# Substitutions in a minibinder against flagellar FliJ protein

Target, flagellar FliJ protein from Syntrophus: MFKFRLQTVLEYRKILEEKMLIRFSESARRLDEEKRKLELLEQEKLNLIGILKGLQENVTPVRNITVMVNYIGELQVRACRQREIIHEVSVELETKRKDLLQSVQKRKIVEILREKNLEAYHSHLAEQDRKLMDEMGITRFDGAKS

Starting binder: GEPEVSELTPEQKEKISAAFAEQYEIFEGKAKDTYKDPSLSLEEKRTKVKFLIAESMDKITDVAEDNLNIIPSSEILYKMIDVFEALADRIESQ

Backbone model:
Amino acid sequence: MFKFRLQTVLEYRKILEEKMLIRFSESARRLDEEKRKLELLEQEKLNLIGILKGLQENVTPVRNITVMVNYIGELQVRACRQREIIHEVSVELETKRKDLLQSVQKRKIVEILREKNLEAYHSHLAEQDRKLMDEMGITRFDGAKS
Amino acid sequence: GEPEVSELTPEQKEKISAAFAEQYEIFEGKAKDTYKDPSLSLEEKRTKVKFLIAESMDKITDVAEDNLNIIPSSEILYKMIDVFEALADRIESQ
Repeated sequence: MFKFRLQTVLEYRKILEEKMLIRFSESARRLDEEKRKLELLEQEKLNLIGILKGLQENVTPVRNITVMVNYIGELQVRACRQREIIHEVSVELETKRKDLLQSVQKRKIVEILREKNLEAYHSHLAEQDRKLMDEMGITRFDGAKS
Repeated sequence: GEPEVSELTPEQKEKISAAFAEQYEIFEGKAKDTYKDPSLSLEEKRTKVKFLIAESMDKITDVAEDNLNIIPSSEILYKMIDVFEALADRIESQ
């Protein structure tokens, strides 16, 4: 009875929305993974700095201190690179967030149009029923029995 | 905010007309390729062409839905769907 002429457009936009949701979710997981890698690097660096402070409070060969300082420097370089990766992934995630939001709004536009068309259809049926009742003379005449 | 249903401005009508002309040619080519594809059954071809119409209509309405405050007039959209469906029927019958 009711037929929405844009039903396939609605179905198409739902498919696009699902694809955008998957892409967003995958990028969000990627960002969490890269952030976890940075947390591990920073914790290892902090642990080694603590160890180095203990060694400096005691008699320690200079060679051992130099090796540890060099390794802490390497961890700092890795952490800087990891921050760059996090930034790049964050930019990609924000783009995918905007794409997802746009796809949701585009689907909603067609759903609102469908709701409006359905309301118009029901109003049309009610008007047809009213016209049929009027043509058949099926109305109440409270005074007709006096 | 939330999308609204509104009448098209003259500027929006011009953008939609230009997008329709572009999509008409794109759809025609894709529909012809679909009906020539020997790996698809007739029902698969018809289903794919329905989604090609939906794809073209999506791109046409996209030019009018900028800033989310505009929903194209249903009358214009229905006429465009009628044109795409008539073209698909002509292609199928060839």

All structures and outcomes here come from computation, not from experiment.

## Step 1: I71V

Here I71V is predicted to keep binding steady relative to the starting design, our first reference. In a binder loop, I71 rests against target I109. Valine, one carbon smaller, makes no lasting contact, so this interaction appears dispensable. The substitution is not carried forward, since only an improvement replaces the reference.

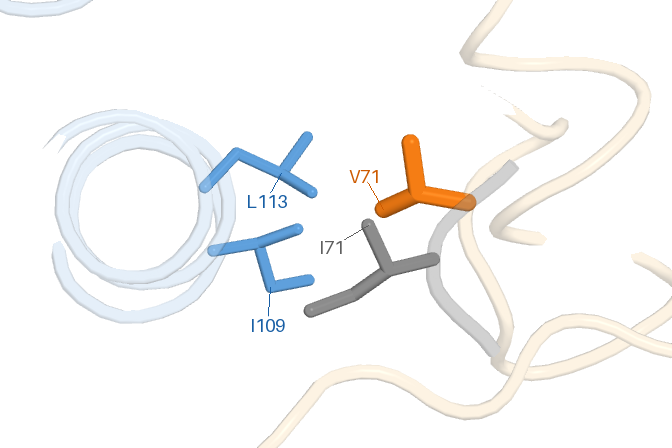
I71V beside target I109 and L113, with the old side chain in gray, the new one in orange and target residues in blue. Dashes in these pictures mark polar contacts in a single prediction; the description keeps to bonds found in a majority of the models.

## Step 2: D58R

The D58R variant seems, in prediction, to bind less strongly than the reference. D58, in binder helix 2, lies against target Y12 and forms salt bridges with target R13 and K106. The variant has no reliable bound structure, but a long, positive arginine would plausibly repel both basic partners. D58 stays.

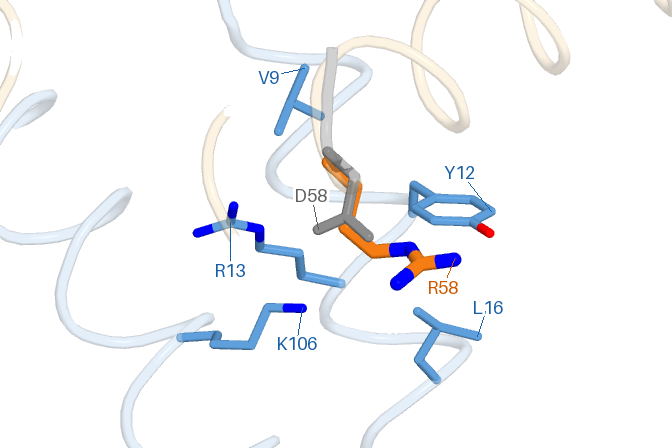
D58R, overlaid on the earlier design's pose, near target V9, Y12, R13, L16 and K106.

## Step 3: F51Q and S74D

The computed effect of F51Q with S74D is unfavorable for binding. F51 in binder helix 2 contacts target Y12, while S74 in helix 3 only grazes target L113. Losing an aromatic ring or putting a charge beside leucine could each be costly, but the variant's placement is uncertain. Neither is kept.

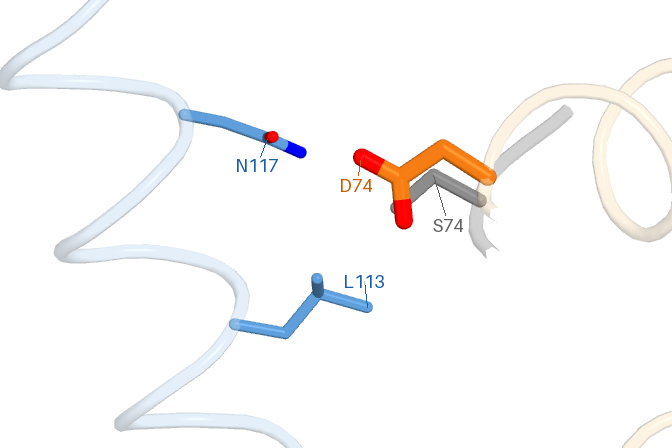
S74D near target L113 and N117.

## Step 4: E65Y and D82S

With E65Y and D82S, predicted binding moves downward. E65 in binder helix 2 pairs with target R13 and touches target I109; D82 in helix 3 pairs with target R5. No dependable complex emerges, although removing two salt bridges is a likely cause. Both acids are retained.

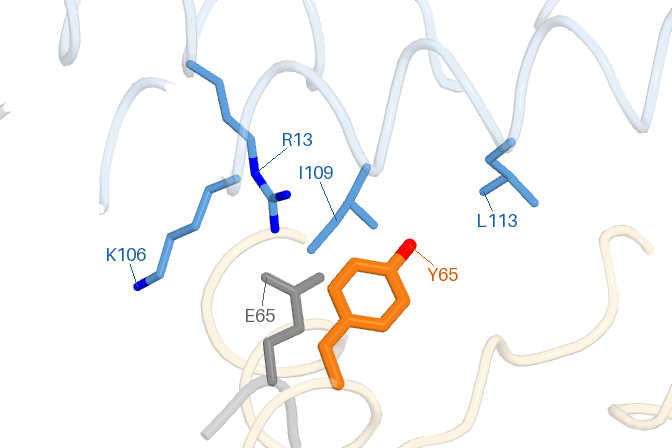
E65Y among target R13, K106, I109 and L113.

## Step 5: E55L and Y78W

For the E55L, Y78W variant, the modelled strength of binding shrinks. E55 in binder helix 2 lies against target Y12. Y78 in helix 3 contacts target R5 and L6 and hydrogen-bonds to target N117. Tryptophan is bulkier and lacks the hydroxyl, which may matter, but the new geometry is unresolved and either substitution could be responsible. Both are dropped.

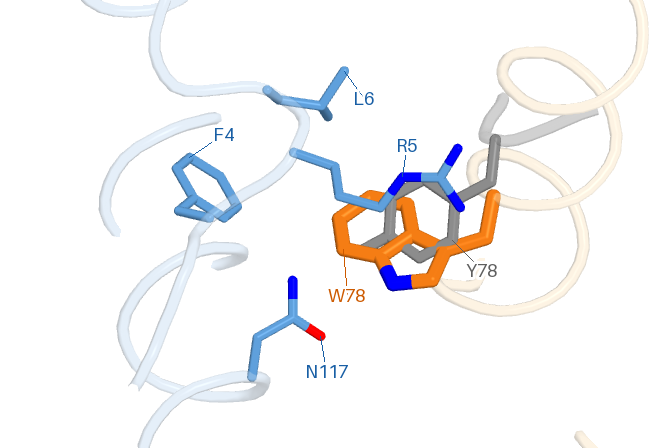
Y78W beside target F4, R5, L6 and N117.

## Step 6: P3G and E65Y

Introducing P3G and E65Y decreases the binder's predicted affinity. P3, in a loop near the binder's N terminus, sits against target I109 and I112. Glycine offers no side chain for packing, and tyrosine cannot reproduce the salt bridge to target R13. Without a trustworthy bound structure, both explanations remain tentative. The reference stands.

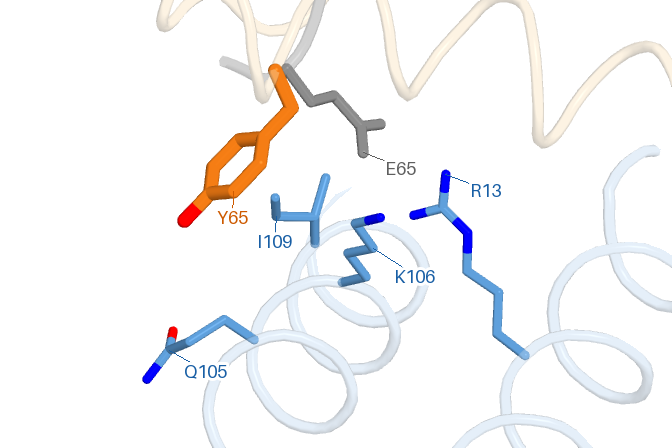
E65Y near target R13, Q105, K106 and I109.

## Step 7: E55L and L77R

Here E55L with L77R lowers predicted binding. Binder E55 contacts target Y12, and L77 in helix 3 brushes target L6. Arginine may suit this nonpolar neighbor poorly, but the variant cannot be placed with confidence, and E55L also features in the loss at step 5. Neither is adopted.

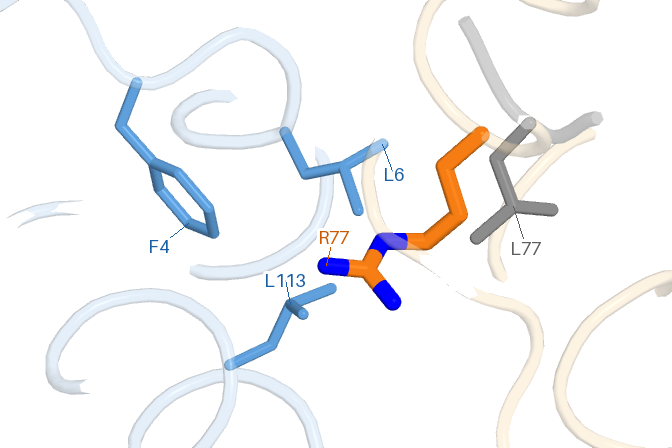
L77R, overlaid on the earlier design's pose, near target F4, L6 and L113.

## Step 8: D82Q

The D82Q variant is expected to bind less strongly than the reference. Glutamine is polar but uncharged, so it cannot preserve the salt bridge from binder D82 to target R5. Although the new contacts are uncertain, this single substitution suggests that the charge matters. D82 remains.

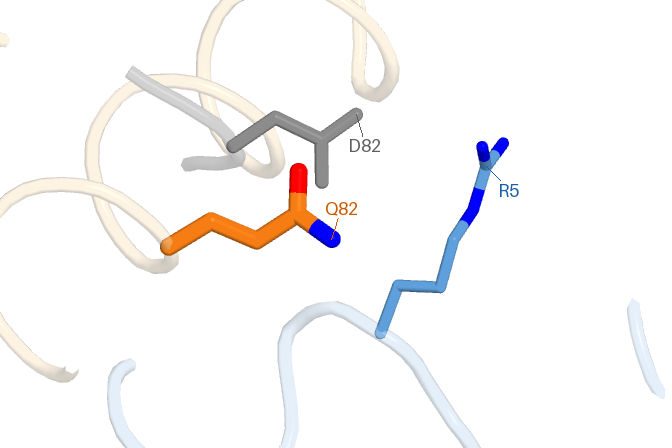
D82Q beside target R5.

## Step 9: F51Y and D58N

The predicted effect of F51Y with D58N is neutral for binding. Both new helix 2 side chains still meet target Y12. Binder N58 hydrogen-bonds to target R13 in place of aspartate's two salt bridges, while binder E65 gains a bridge to target K106. Position 58 thus appears not to require a charge. The reference is unchanged.

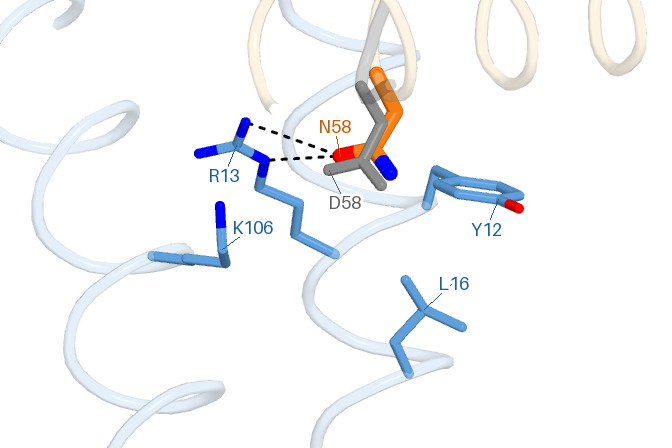
D58N among target Y12, R13, L16 and K106.

## Step 10: F20L and V83I

With F20L and V83I, computed binding goes down. Neither F20 in binder helix 1 nor V83 in helix 3 consistently touches the target, and the variant has no convincing bound arrangement. The contacts do not explain this result. Both substitutions are discarded.

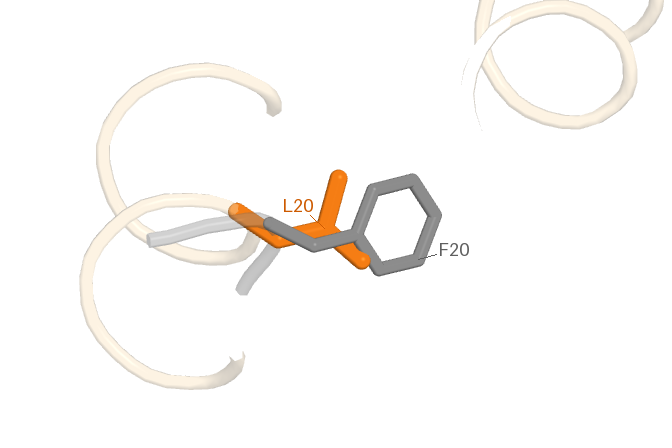
F20L, with no target residue close enough to be drawn.

## Step 11: T61M

For the T61M variant, the predicted strength of binding grows greatly. T61 in binder helix 2 hydrogen-bonds to target R13. Methionine gives up that bond and lightly touches target V9, R13, V110 and L113. Salt bridges also form from binder D62 to target R13 and from binder E65 to target K106, while binder P3 loses contact with target I109.

A flexible, nonpolar side chain probably suits this largely hydrophobic patch, and may let the neighboring acids pair more effectively. This variant becomes the reference.

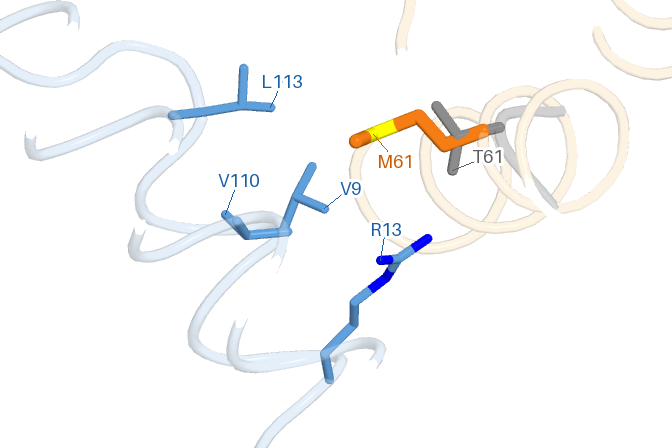
T61M among target V9, R13, V110 and L113.

## Step 12: I71V

Introducing I71V into the new reference leaves predicted affinity about the same. In this background, isoleucine and valine both reach target I109 and L113 from the binder loop, so either branched side chain seems adequate. I71 is retained.

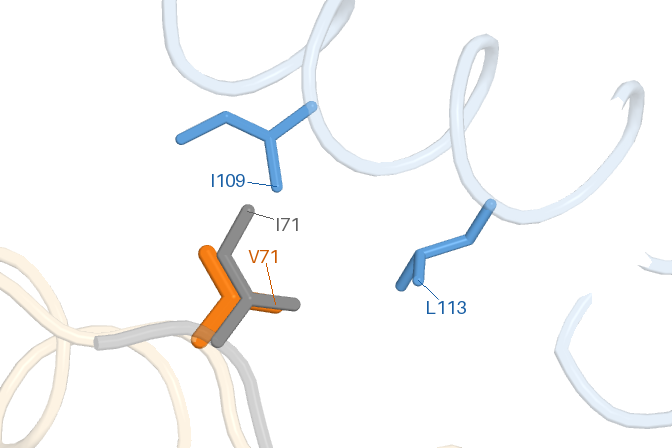
I71V beside target I109 and L113.

## Step 13: F51Y and E65Y

Here F51Y with E65Y sharply lowers predicted binding. In the current reference, binder F51 only skims target E11 and I15; Y51 contacts target T8 and Y12 and hydrogen-bonds to E11. Binder Y65 still touches target I109 but loses the salt bridges to target R13 and K106. New packing of binder K50 on target T8 and binder D62 on target K106 does not compensate.

The lost bridges are the likelier cause, since F51Y is tolerated in step 9, although E65Y is not tested alone. Neither is kept.

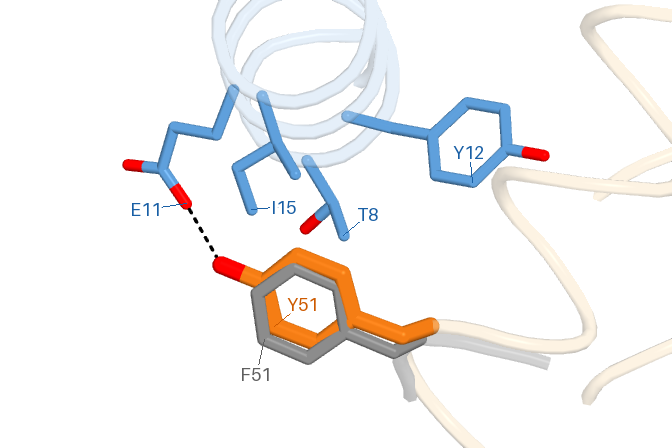
F51Y near target T8, E11, Y12 and I15.

## Step 14: D66N and E85F

The D66N, E85F variant seems, as modelled, to bind about as strongly as the reference. D66 in binder helix 2 and E85 in helix 3 form salt bridges with target K106 and R5, respectively; their replacements merely graze target Q102 and T8. Binder D58 gains a bridge to K106, but binder A54, D62 and E65 lose their respective links to target V9, R13 and K106. The contacts do not readily explain why these losses cost so little. The reference stands.

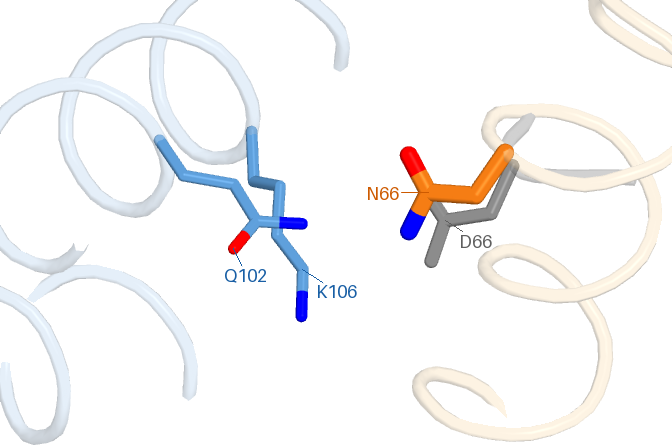
D66N beside target Q102 and K106.

## Step 15: E4I and D58S

The computed effect of E4I with D58S is favorable for binding. In the binder's N-terminal loop, position 4 trades a salt bridge with target K116 for packing against target L113 and K116. Binder S58 keeps the contact with target Y12 and replaces the salt bridge to target R13 with hydrogen bonding, partly through backbone. Binder F51 settles against target I15, while binder M57 loses contact with target V9.

Added nonpolar packing and a compact hydrogen-bonding residue may both help, but their contributions cannot be separated. Both join T61M in the new reference.

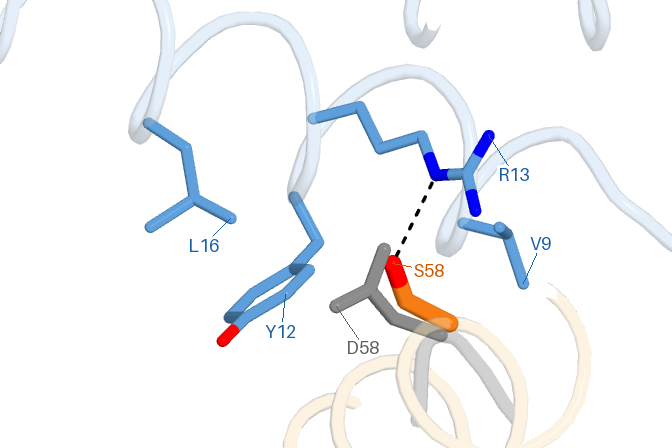
D58S among target V9, Y12, R13 and L16.

## Step 16: M61E

With M61E, predicted binding moves steeply downward. Binder M61 now lies against target R13, and glutamate makes a salt bridge there instead. However, binder S58 loses its hydrogen bonds to R13, and binder I4 no longer meets target K116. Binder A54, M57 and S74 gain packing on target Y12, V9 and L113, respectively, without offsetting the decline. A charge in this mostly nonpolar patch probably costs more than the bridge returns. M61 stays.

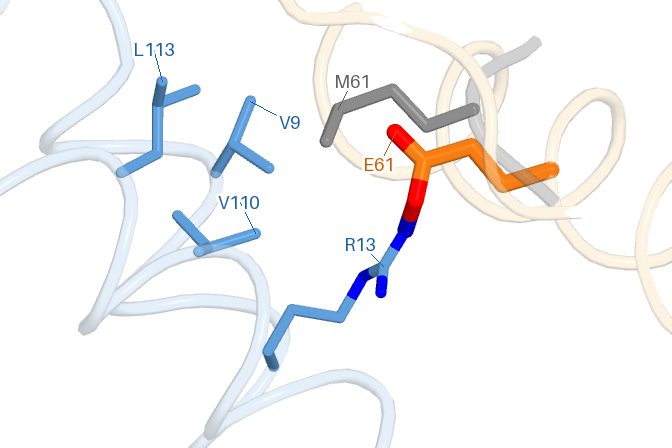
M61E among target V9, R13, V110 and L113.

## Step 17: S93A

Introducing S93A leaves predicted affinity essentially unchanged. Position 93 lies at the end of binder helix 3, where neither serine nor alanine makes a persistent target contact. The substitution is not adopted.

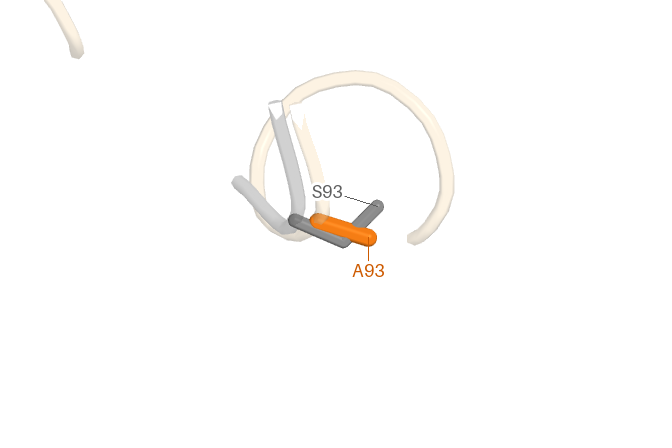
S93A, with no target residue near enough to be drawn.

## The best design and what the target favors

The best design carries E4I, D58S and T61M. It is predicted to bind far better than the start, through a confidently modelled interface.

Final binder: GEPIVSELTPEQKEKISAAFAEQYEIFEGKAKDTYKDPSLSLEEKRTKVKFLIAESMSKIMDVAEDNLNIIPSSEILYKMIDVFEALADRIESQ

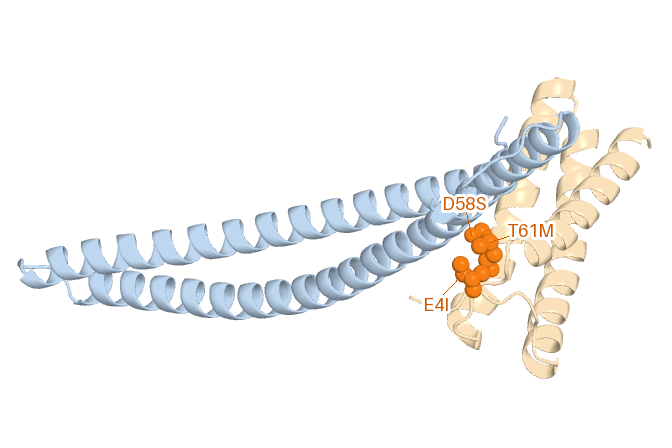
The final complex, with the target in pale blue, the binder in pale orange and side chains that differ from the start as orange spheres.

The predictions most clearly favor nonpolar methionine at binder position 61, beside target R13 and its hydrophobic neighbors. They also favor isoleucine at 4 together with a small, polar serine at 58. Acids at binder positions 62 and 65 pair with target R13 and K106, and one at 82 pairs with target R5; those at 66 and 85 appear more replaceable.

Packing completes the modelled interface: an aromatic residue at binder position 51 meets target Y12 and I15, isoleucine or valine at 71 meets target I109 and L113, and binder L77, Y78 and I81 gather around target L6. The predictions disfavor glutamate at 61, arginine at 58 and loss of the acid at 82. Less directly, they argue against tyrosine at 65 and against assuming that residues outside the interface can be changed freely.